Mutations in a minibinder against a DUF2185 domain-containing protein

Target, a DUF2185 domain-containing protein from Burkholderiaceae: MRGWSFKDPMNTAVIANRKIIFEHAWISYVSHDSDDGAWQFHSNQPEPIAESDAVVVSLKKIVDLDSTVLYLSDLPMGWHAWRDFPDAPWQKAEMR

Starting design, a 74-residue minibinder: SMTAEEALREAMRLFSEYLRSRGGDTEAARRAKPLFERALRELGPSEFMEAIIKALPGEPIPDEDAIIEIPKLQ

The two are predicted to dock like this:
């Protein structure tokens, strides 16, 4: 069984598109922001999520929904990750 | 009168109190909501969301299953 690999505690507050939480949308894009270390999880990549599309949940809730997020536990601040479909490996890059 | 930045700062302070009470201080959350709504209206969605995101790291969620919805304008 894969353990908790994030350095962030399980109850860390993270931002997620509400469709991931309420509508079973799969996670296609993740950012680990450089300025503050915030984690964000998105289900599609239109322009910025309107605030009505965001909720705050625990990092544990995200990992429980999609354990592939554990592969991003070493994603540095200032980096992001994306994939084209739910079973694809994460692609990672520094945000510029 | 209170500026949008002051309203957001106070809203975040109240929201932090709500989080530290593990959701027990529902009065803090109720007081924060109109301040968030004012800040959203006056700053706009992009600036508002950026400010929220910058304020959240390090704040524990009181219940790992909790879902906190961010207010929006109608």
């Amino acid at each position: 069984m894969r353990g908790w690999s994030f350095k962030d505690p399980m109850n860390t507050a993270v931002i997620a598109n509400r469709k991931i939480i309420f509508e079973h949308a799969w996670i296609s894009y993740v950012s680990h922001d450089s300025d503050d270390g915030a984690w964000q999880f998105h289900s599609n990549q239109p322009e910025p999520i309107a605030e009505s599309d965001a909720v705050v949940v625990s990092l544990k809730k995200i990992v429980d929904l999609d354990s592939t997020v554990l592969y991003l536990s070493d994603l540095p601040m200032g980096w992001h990750a994306w994939r084209d479909f739910p079973d694809a490996p994460w692609q990672k890059a520094e945000m510029r | 009168s209170m500026t949008a930045e002051e309203a957001l700062r106070e809203a975040m302070r109240l929201f932090s109190e709500y989080l530290r009470s593990r959701g027990g201080d529902t009065e803090a959350a109720r007081r924060a909501k109109p301040l968030f709504e004012r800040a959203l209206r006056e700053l706009g969605p992009s600036e508002f969301m950026e400010a929220i995101i910058k304020a959240l790291p390090g704040e524990p969620i009181p219940d790992e299953d909790a879902i906190i919805e961010i207010p929006k304008l109608q």

The site combines nonpolar strand residues of the target (A13, I15, V55, V56, V57), a helix carrying R18, I21 and F22, and acidic residues such as D36 and E51. The starting binder meets it with helix 3 and the long loop that follows, which forms backbone hydrogen bonds with target N11 and V56. All structures and outcomes here are computed predictions that only experiments could confirm.

Each design is made from the running best and compared with it, beginning with the starting design. Mutations always refer to the binder.

Design 1. R20->Q/T26->S/I67->T ranks worse than the start. Binder R20 in helix 1 and T26 in helix 2 have no stable contacts to lose, whereas loop residue I67 lies against target I21, F22, V55, V57 and K61. Threonine is smaller and more polar than isoleucine, but the variant cannot be placed reliably on the target, so the cause is unresolved.

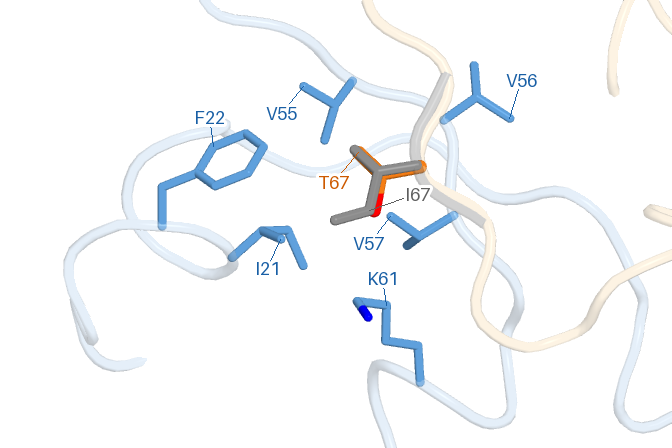
Binder I67->T near target I21, F22, V55, V57 and K61, with the old side chain gray, the new one orange and target residues blue. Each close-up shows one of several predicted models, with close polar atoms joined by dashes; the text counts only contacts that most of the models share.

Design 2. M49->V/K54->N ranks worse. In binder helix 3, M49 rests against target E51, and K54 grazes target D35 and D36. Shortening the first and removing a positive charge from the second may both be costly beside these acids, though the new binding geometry is too uncertain to tell.

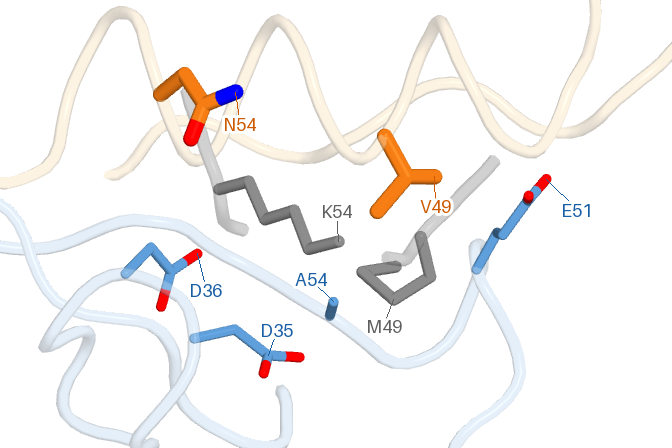
Binder M49->V/K54->N with target D35, D36, E51 and A54.

Design 3. With M49->N/P71->G, the binder ranks worse and has no dependable placement. Asparagine, like valine, may lack the reach that brings methionine to target E51. Binder P71 makes no lasting contact, but glycine there could loosen the loop.

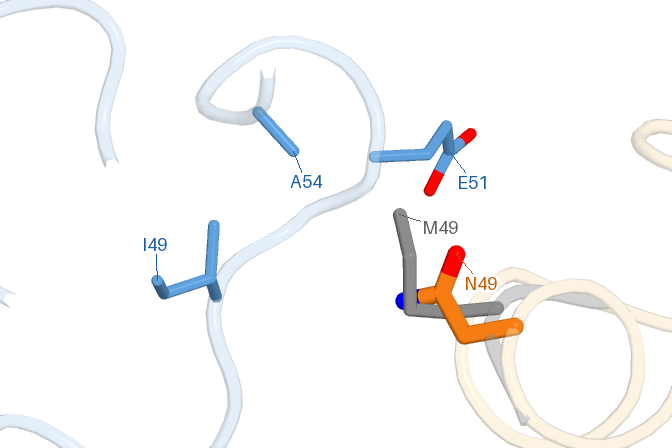
Binder M49->N, overlaid on the earlier design's pose, with target I49, E51 and A54.

Design 4. P57->L/A66->S/K72->T ranks worse. Binder P57 in helix 3 sits against target D36 and A38, while A66 and K72 in the loop only skim the surface. Replacing the rigid proline alters the most substantial of these contacts, but without a trustworthy complex the loss cannot be assigned to it.

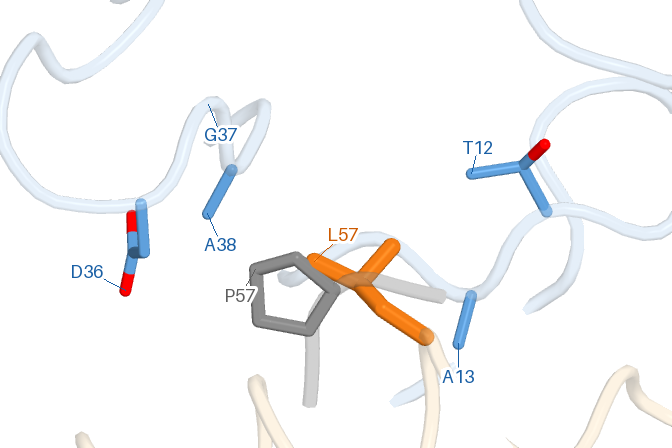
Binder P57->L near target A13, D36 and A38.

Design 5. The combination L40->I/E64->D/A66->S ranks worse. Binder E64 lies along target K60 and hydrogen-bonds through its backbone to target S58; binder A66 is marginal, and L40 in helix 2 has no regular target partner. Aspartate keeps the charge on a shorter arm, but its contacts cannot be predicted with confidence.

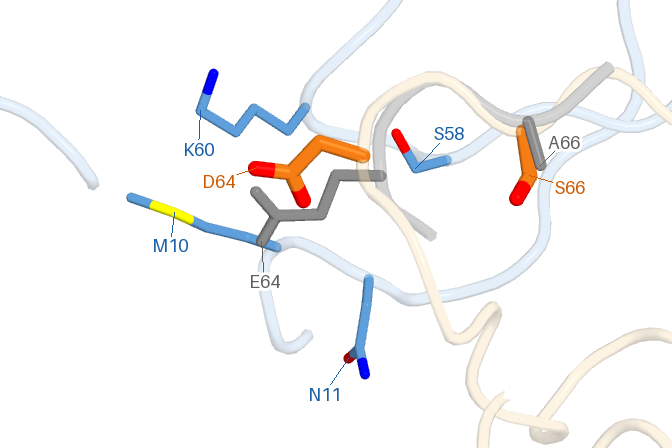
Binder E64->D/A66->S with target M10, N11, S58 and K60.

Design 6. E59->R/A66->L ranks worse. Both binder loop positions start with faint contacts, E59 to target N11 through A13 and A66 to target V56 through S58. One mutation reverses a charge and the other adds bulk. The resulting complex is uncertain, and the contacts offer no clear explanation.

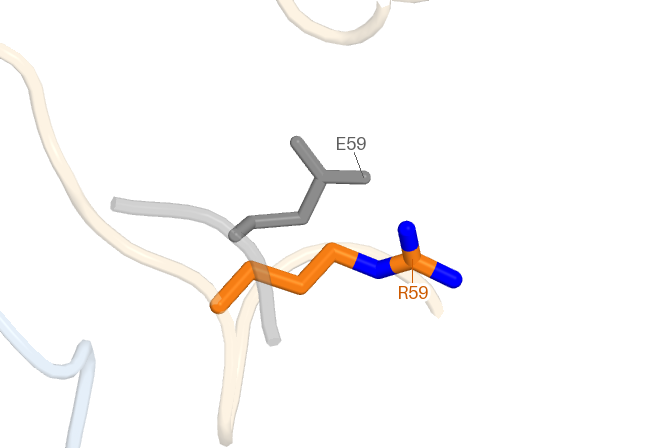
Binder E59->R, with no target residue near enough to draw.

Design 7. Introducing L40->E/P45->D gives a worse rank. Binder P45, in the loop before helix 3, leans on target E51, so an aspartate there may be repelled. Glutamate in place of L40 could also disturb the binder's own packing. No reliable arrangement emerges to support either idea.

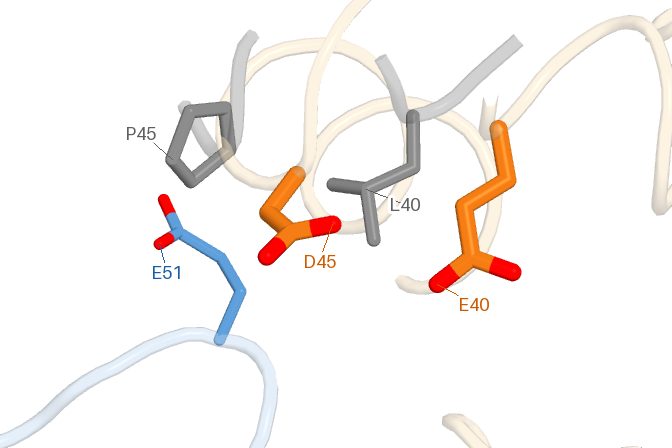
Binder P45->D/L40->E with target E51.

Design 8. I53->M/E64->H/E69->F ranks worse, leaving the start as the running best. Beforehand, binder I53 touches target I15, binder E64 meets target S58 and K60, and binder E69 forms a salt bridge with target R18. Phenylalanine cannot keep that bridge, a plausible cost, although the variant's position is poorly defined.

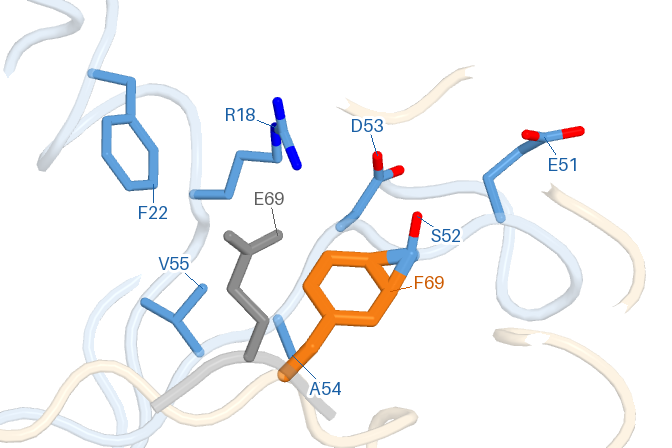
Binder E69->F near target R18, F22 and V55.

Design 9. F48->H/L56->W/E64->Q ranks far better and becomes the running best. The neutral Q64 keeps the backbone hydrogen bond to target S58 and now lies against target N11 and S58 instead of K60. In helix 3, W56 gives up leucine's contacts with target I15 and V56 and only brushes target A13, while position 48 has no stable contact before or after. The whole binder shifts and helix 1 joins the interface: its S16 meets target E51, and its Y18 touches target I15 and hydrogen-bonds to target D33. Binder I53, P57 and I70 lose earlier contacts. The new seating may explain the gain, but no single mutation can be credited.

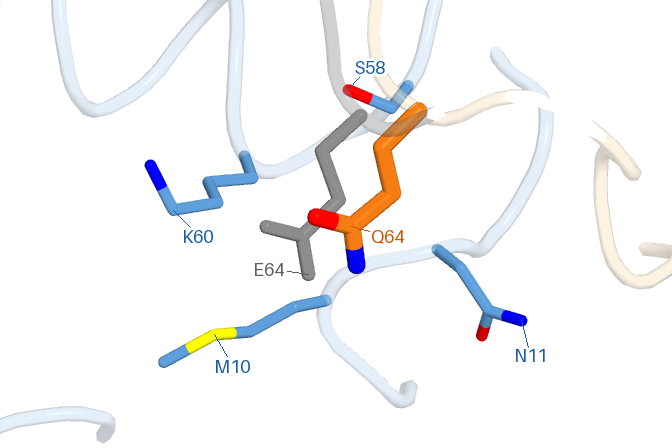
Binder E64->Q with target M10, N11, S58 and K60.

Design 10. G23->Y/I67->E/I70->F ranks far worse. Binder Y23 reaches target M95, and binder F70 trades target E51 for V56. Binder E67 gains a salt bridge to target K61 but leaves target V55, and binder R22 loses its hold on target Y29, S31 and H42. That loss, or the cost of a charge in a largely nonpolar patch, may outweigh the new bridge.

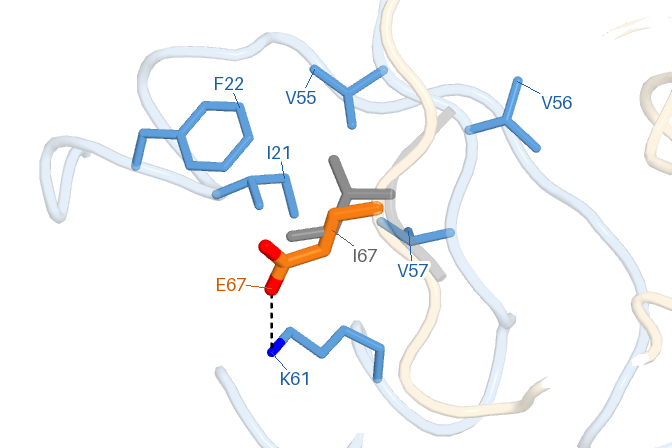
Binder I67->E among target I21, F22, V55, V57 and K61.

Design 11. With Y18->S/A55->G/P60->H, the rank is far worse. Serine is probably too short to reach target I15 and D33 as binder Y18 does. Binder A55 and P60 make only glancing contacts, though glycine could weaken helix 3. These remain inferences, since the variant has no well-defined position on the target.

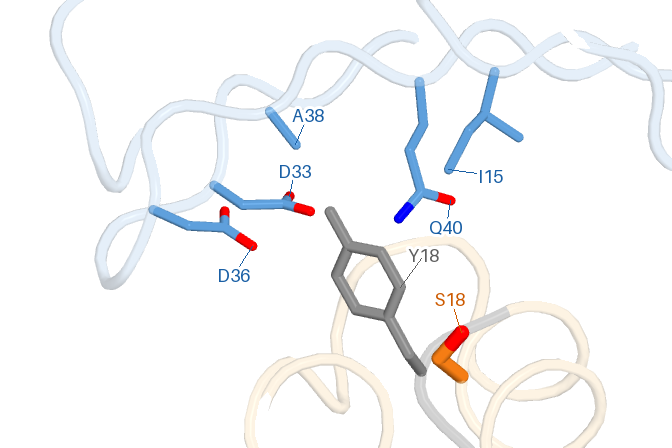
Binder Y18->S near target I15, D33 and Q40.

Design 12. Q64->F/E69->W ranks far worse. Binder F64 keeps the backbone bond to target S58 and spreads over target M10, N11 and K60. Binder W69 covers target R18, F22 and V55, but the salt bridge to R18 is gone, and contacts around target I15 rearrange. Added aromatic surface seems a poor exchange for these polar side chains.

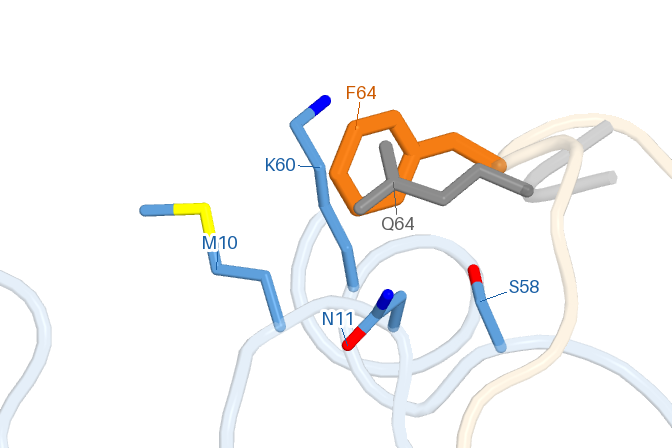
Binder Q64->F with target M10, N11, S58 and K60.

Design 13. I52->V/E59->F/I68->V gives a far worse rank. Binder F59 and V68 retain their backbone bonds to target A13 and V56, respectively, and binder V52 loses a faint touch on target V56. Elsewhere, binder F15 replaces Y18 against target I15, and binder T26 and I61 lose packing with target D33 and N11. The modest local changes do not explain so large a drop.

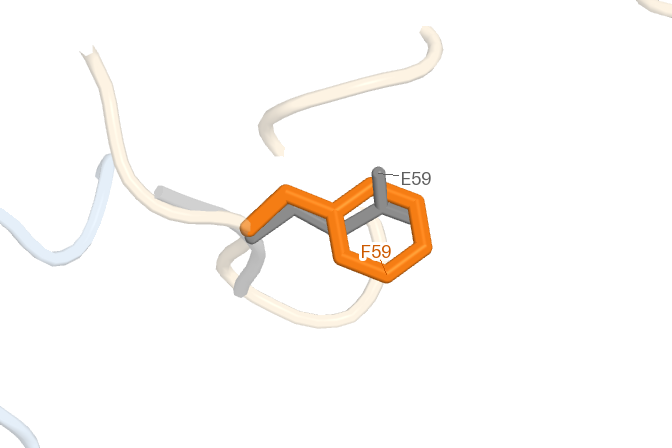
Binder E59->F, with no target residue within drawing range.

Design 14. T26->S/W56->L ranks better and is carried forward. In helix 2, T26 simply rests against target D33 and D35, whereas S26 hydrogen-bonds to target D33 and S34 and still touches D35. The restored L56 lightly contacts target I15, D36 and A38. Binder F15 settles onto target I15 and A54 as other helix 1 contacts lapse, and binder G23 gains a backbone bond to target Q40. The new hydrogen bonds may help, but neither mutation is isolated. T26->S also appears in the worse-ranked design 1, so any benefit probably depends on context.

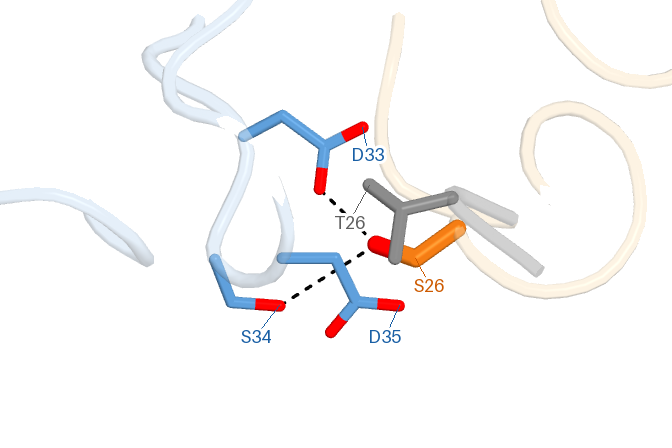
Binder T26->S beside target D33, S34 and D35.

Design 15. Y18->K/A51->S/I67->Y ranks far worse. Binder K18 forms salt bridges with target D33, D35 and D36, but binder S51 loses alanine's contact with target V56. Binder Y67 keeps only target F22 and V55, suggesting that the ring fits this patch poorly, and the bond from binder G23 to target Q40 disappears. As in design 10, new charge pairs do not ensure a better rank.

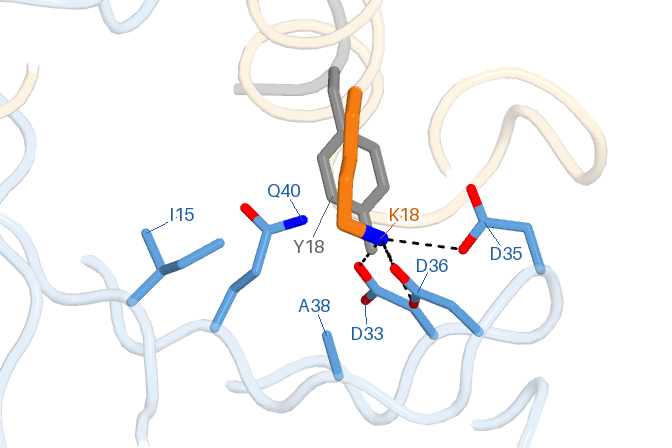
Binder Y18->K near target D33, D35, D36 and Q40.

Design 16. S16->V/P57->S/I67->T ranks better, making it the running best. Binder V16 replaces a hydrogen bond to target E51 with packing, and binder S57 eases away from target D36. Binder T67 lets go of target I21, keeps target F22, V55 and V57, and hydrogen-bonds to target K61. Its methyl and hydroxyl groups plausibly suit a nonpolar patch edged by lysine. Binder L19 and R20 also engage target I49, while binder I70 loses a backbone bond to target A54. Given design 1, any benefit from I67->T may depend on the shifted seating or the accompanying mutations.

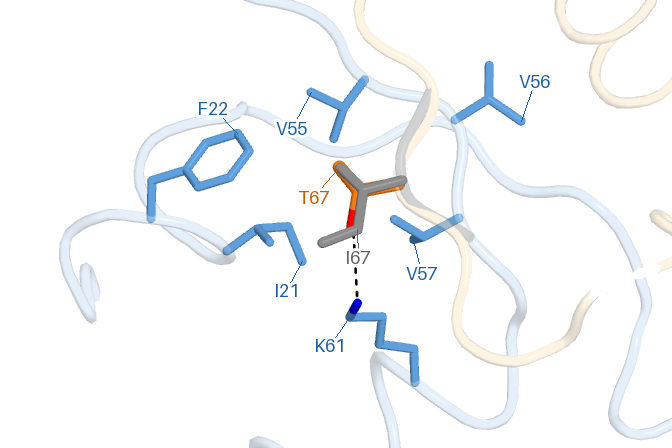
Binder I67->T among target I21, F22, V55, V57 and K61.

Design 17. With I61->V/E69->K/I70->V, the design ranks worse. Binder V61 no longer reaches target V57, and binder K69 loses the salt bridge to target R18, whose charge it now shares. The bond from binder T67 to target K61 also goes. These losses appear to outweigh the backbone bond that binder V70 regains with target A54.

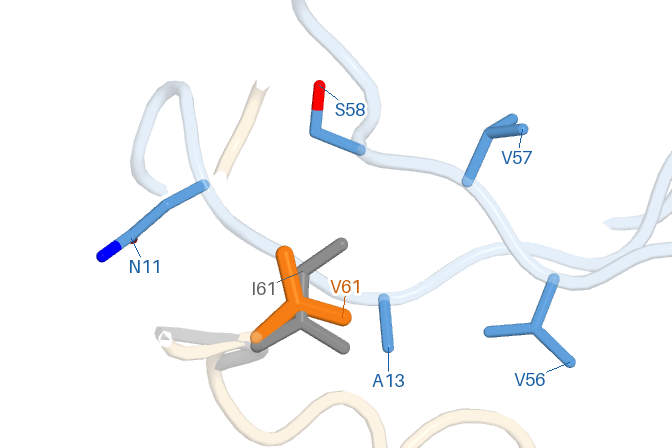
Binder I61->V near target N11, A13, V57 and S58.

Design 18. M12->H/P60->Y/I61->H ranks worse. In helix 1, H12 turns packing against target E51 into a hydrogen bond, while binder Y60 touches target N11 as proline does. Binder H61 keeps its backbone bond but loses target V57 and S58, and binder T67 again loses its bond to target K61. Together with design 17, this suggests that isoleucine fills position 61 better.

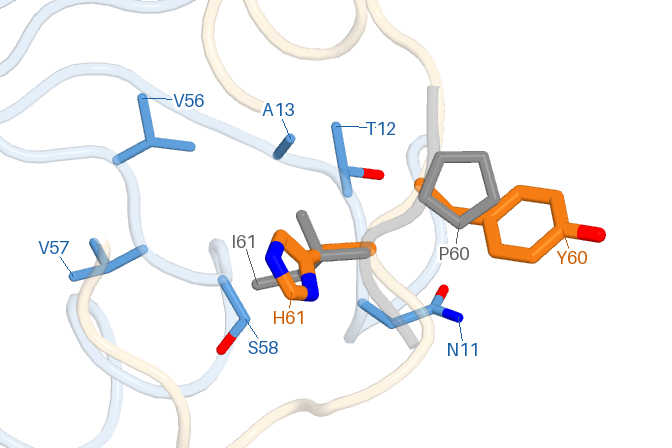
Binder I61->H/P60->Y with target N11, A13, V57 and S58.

Design 19. K54->A/L56->M/P60->L ranks about the same and is not kept. Binder positions 54 and 56 stay at the fringe of the interface, and binder L60 adds target P9 to the existing contact with target N11. Such peripheral changes are consistent with an unchanged rank.

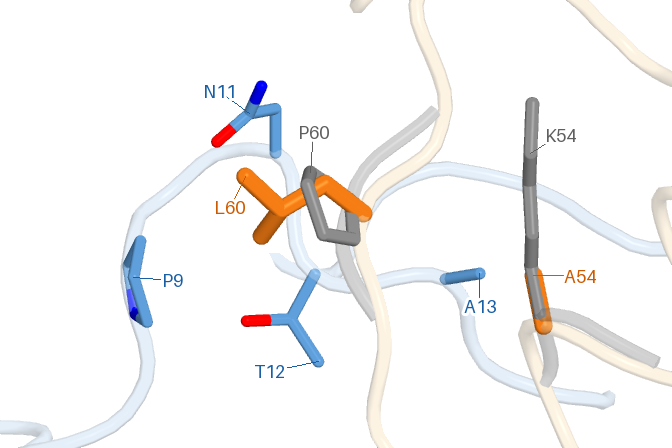
Binder P60->L/K54->A with target P9, N11, T12 and A13.

The best overall is design 16, which ranks far better than the start and has a confidently predicted interface. It carries S16->V/T26->S/F48->H/P57->S/E64->Q/I67->T, with position 56 back to leucine.

Final sequence: SMTAEEALREAMRLFVEYLRSRGGDSEAARRAKPLFERALRELGPSEHMEAIIKALSGEPIPDQDATIEIPKLQ

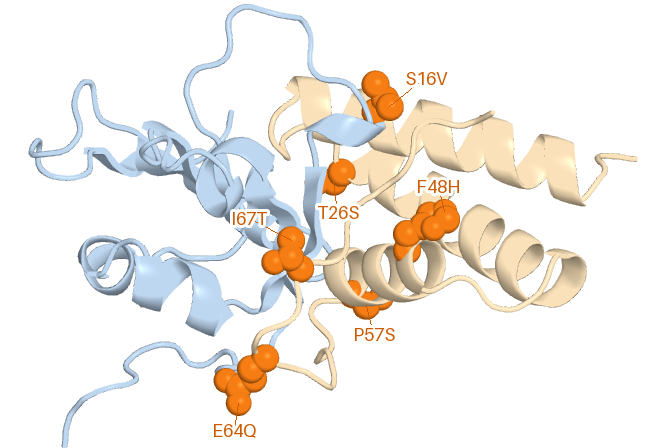
The final complex, with the target pale blue, the binder pale orange and side chains that differ from the start as orange spheres.

The predictions favor a binder whose long loop pairs with the target backbone, through binder E59, I61 and I68 to target A13, N11 and V56, respectively. Along this loop they favor isoleucine at 61 to reach target V57, glutamine at 64 beside target N11, a compact branched residue such as threonine at 67 between target F22 and K61, and glutamate at 69 opposite target R18.

They also favor engaged helices. Nonpolar binder M12, F15, V16 and L19 cover target I15, I49, E51 and A54, binder Y18 lies against target D33, and binder R22 reaches target Y29 and H42. The target's acidic loop, D33 to D36, is met by a small hydroxyl at binder 26 and by positive binder R30 and K33. Small nonpolar binder A51 and A55 sit against target V56.

The worse-ranked designs argue against an acid or a large ring at binder 67, losing the acid at 69, an aromatic at 64, or replacing Y18 or I61. Because every design changes several residues, each of these predicted preferences is an inference from combinations.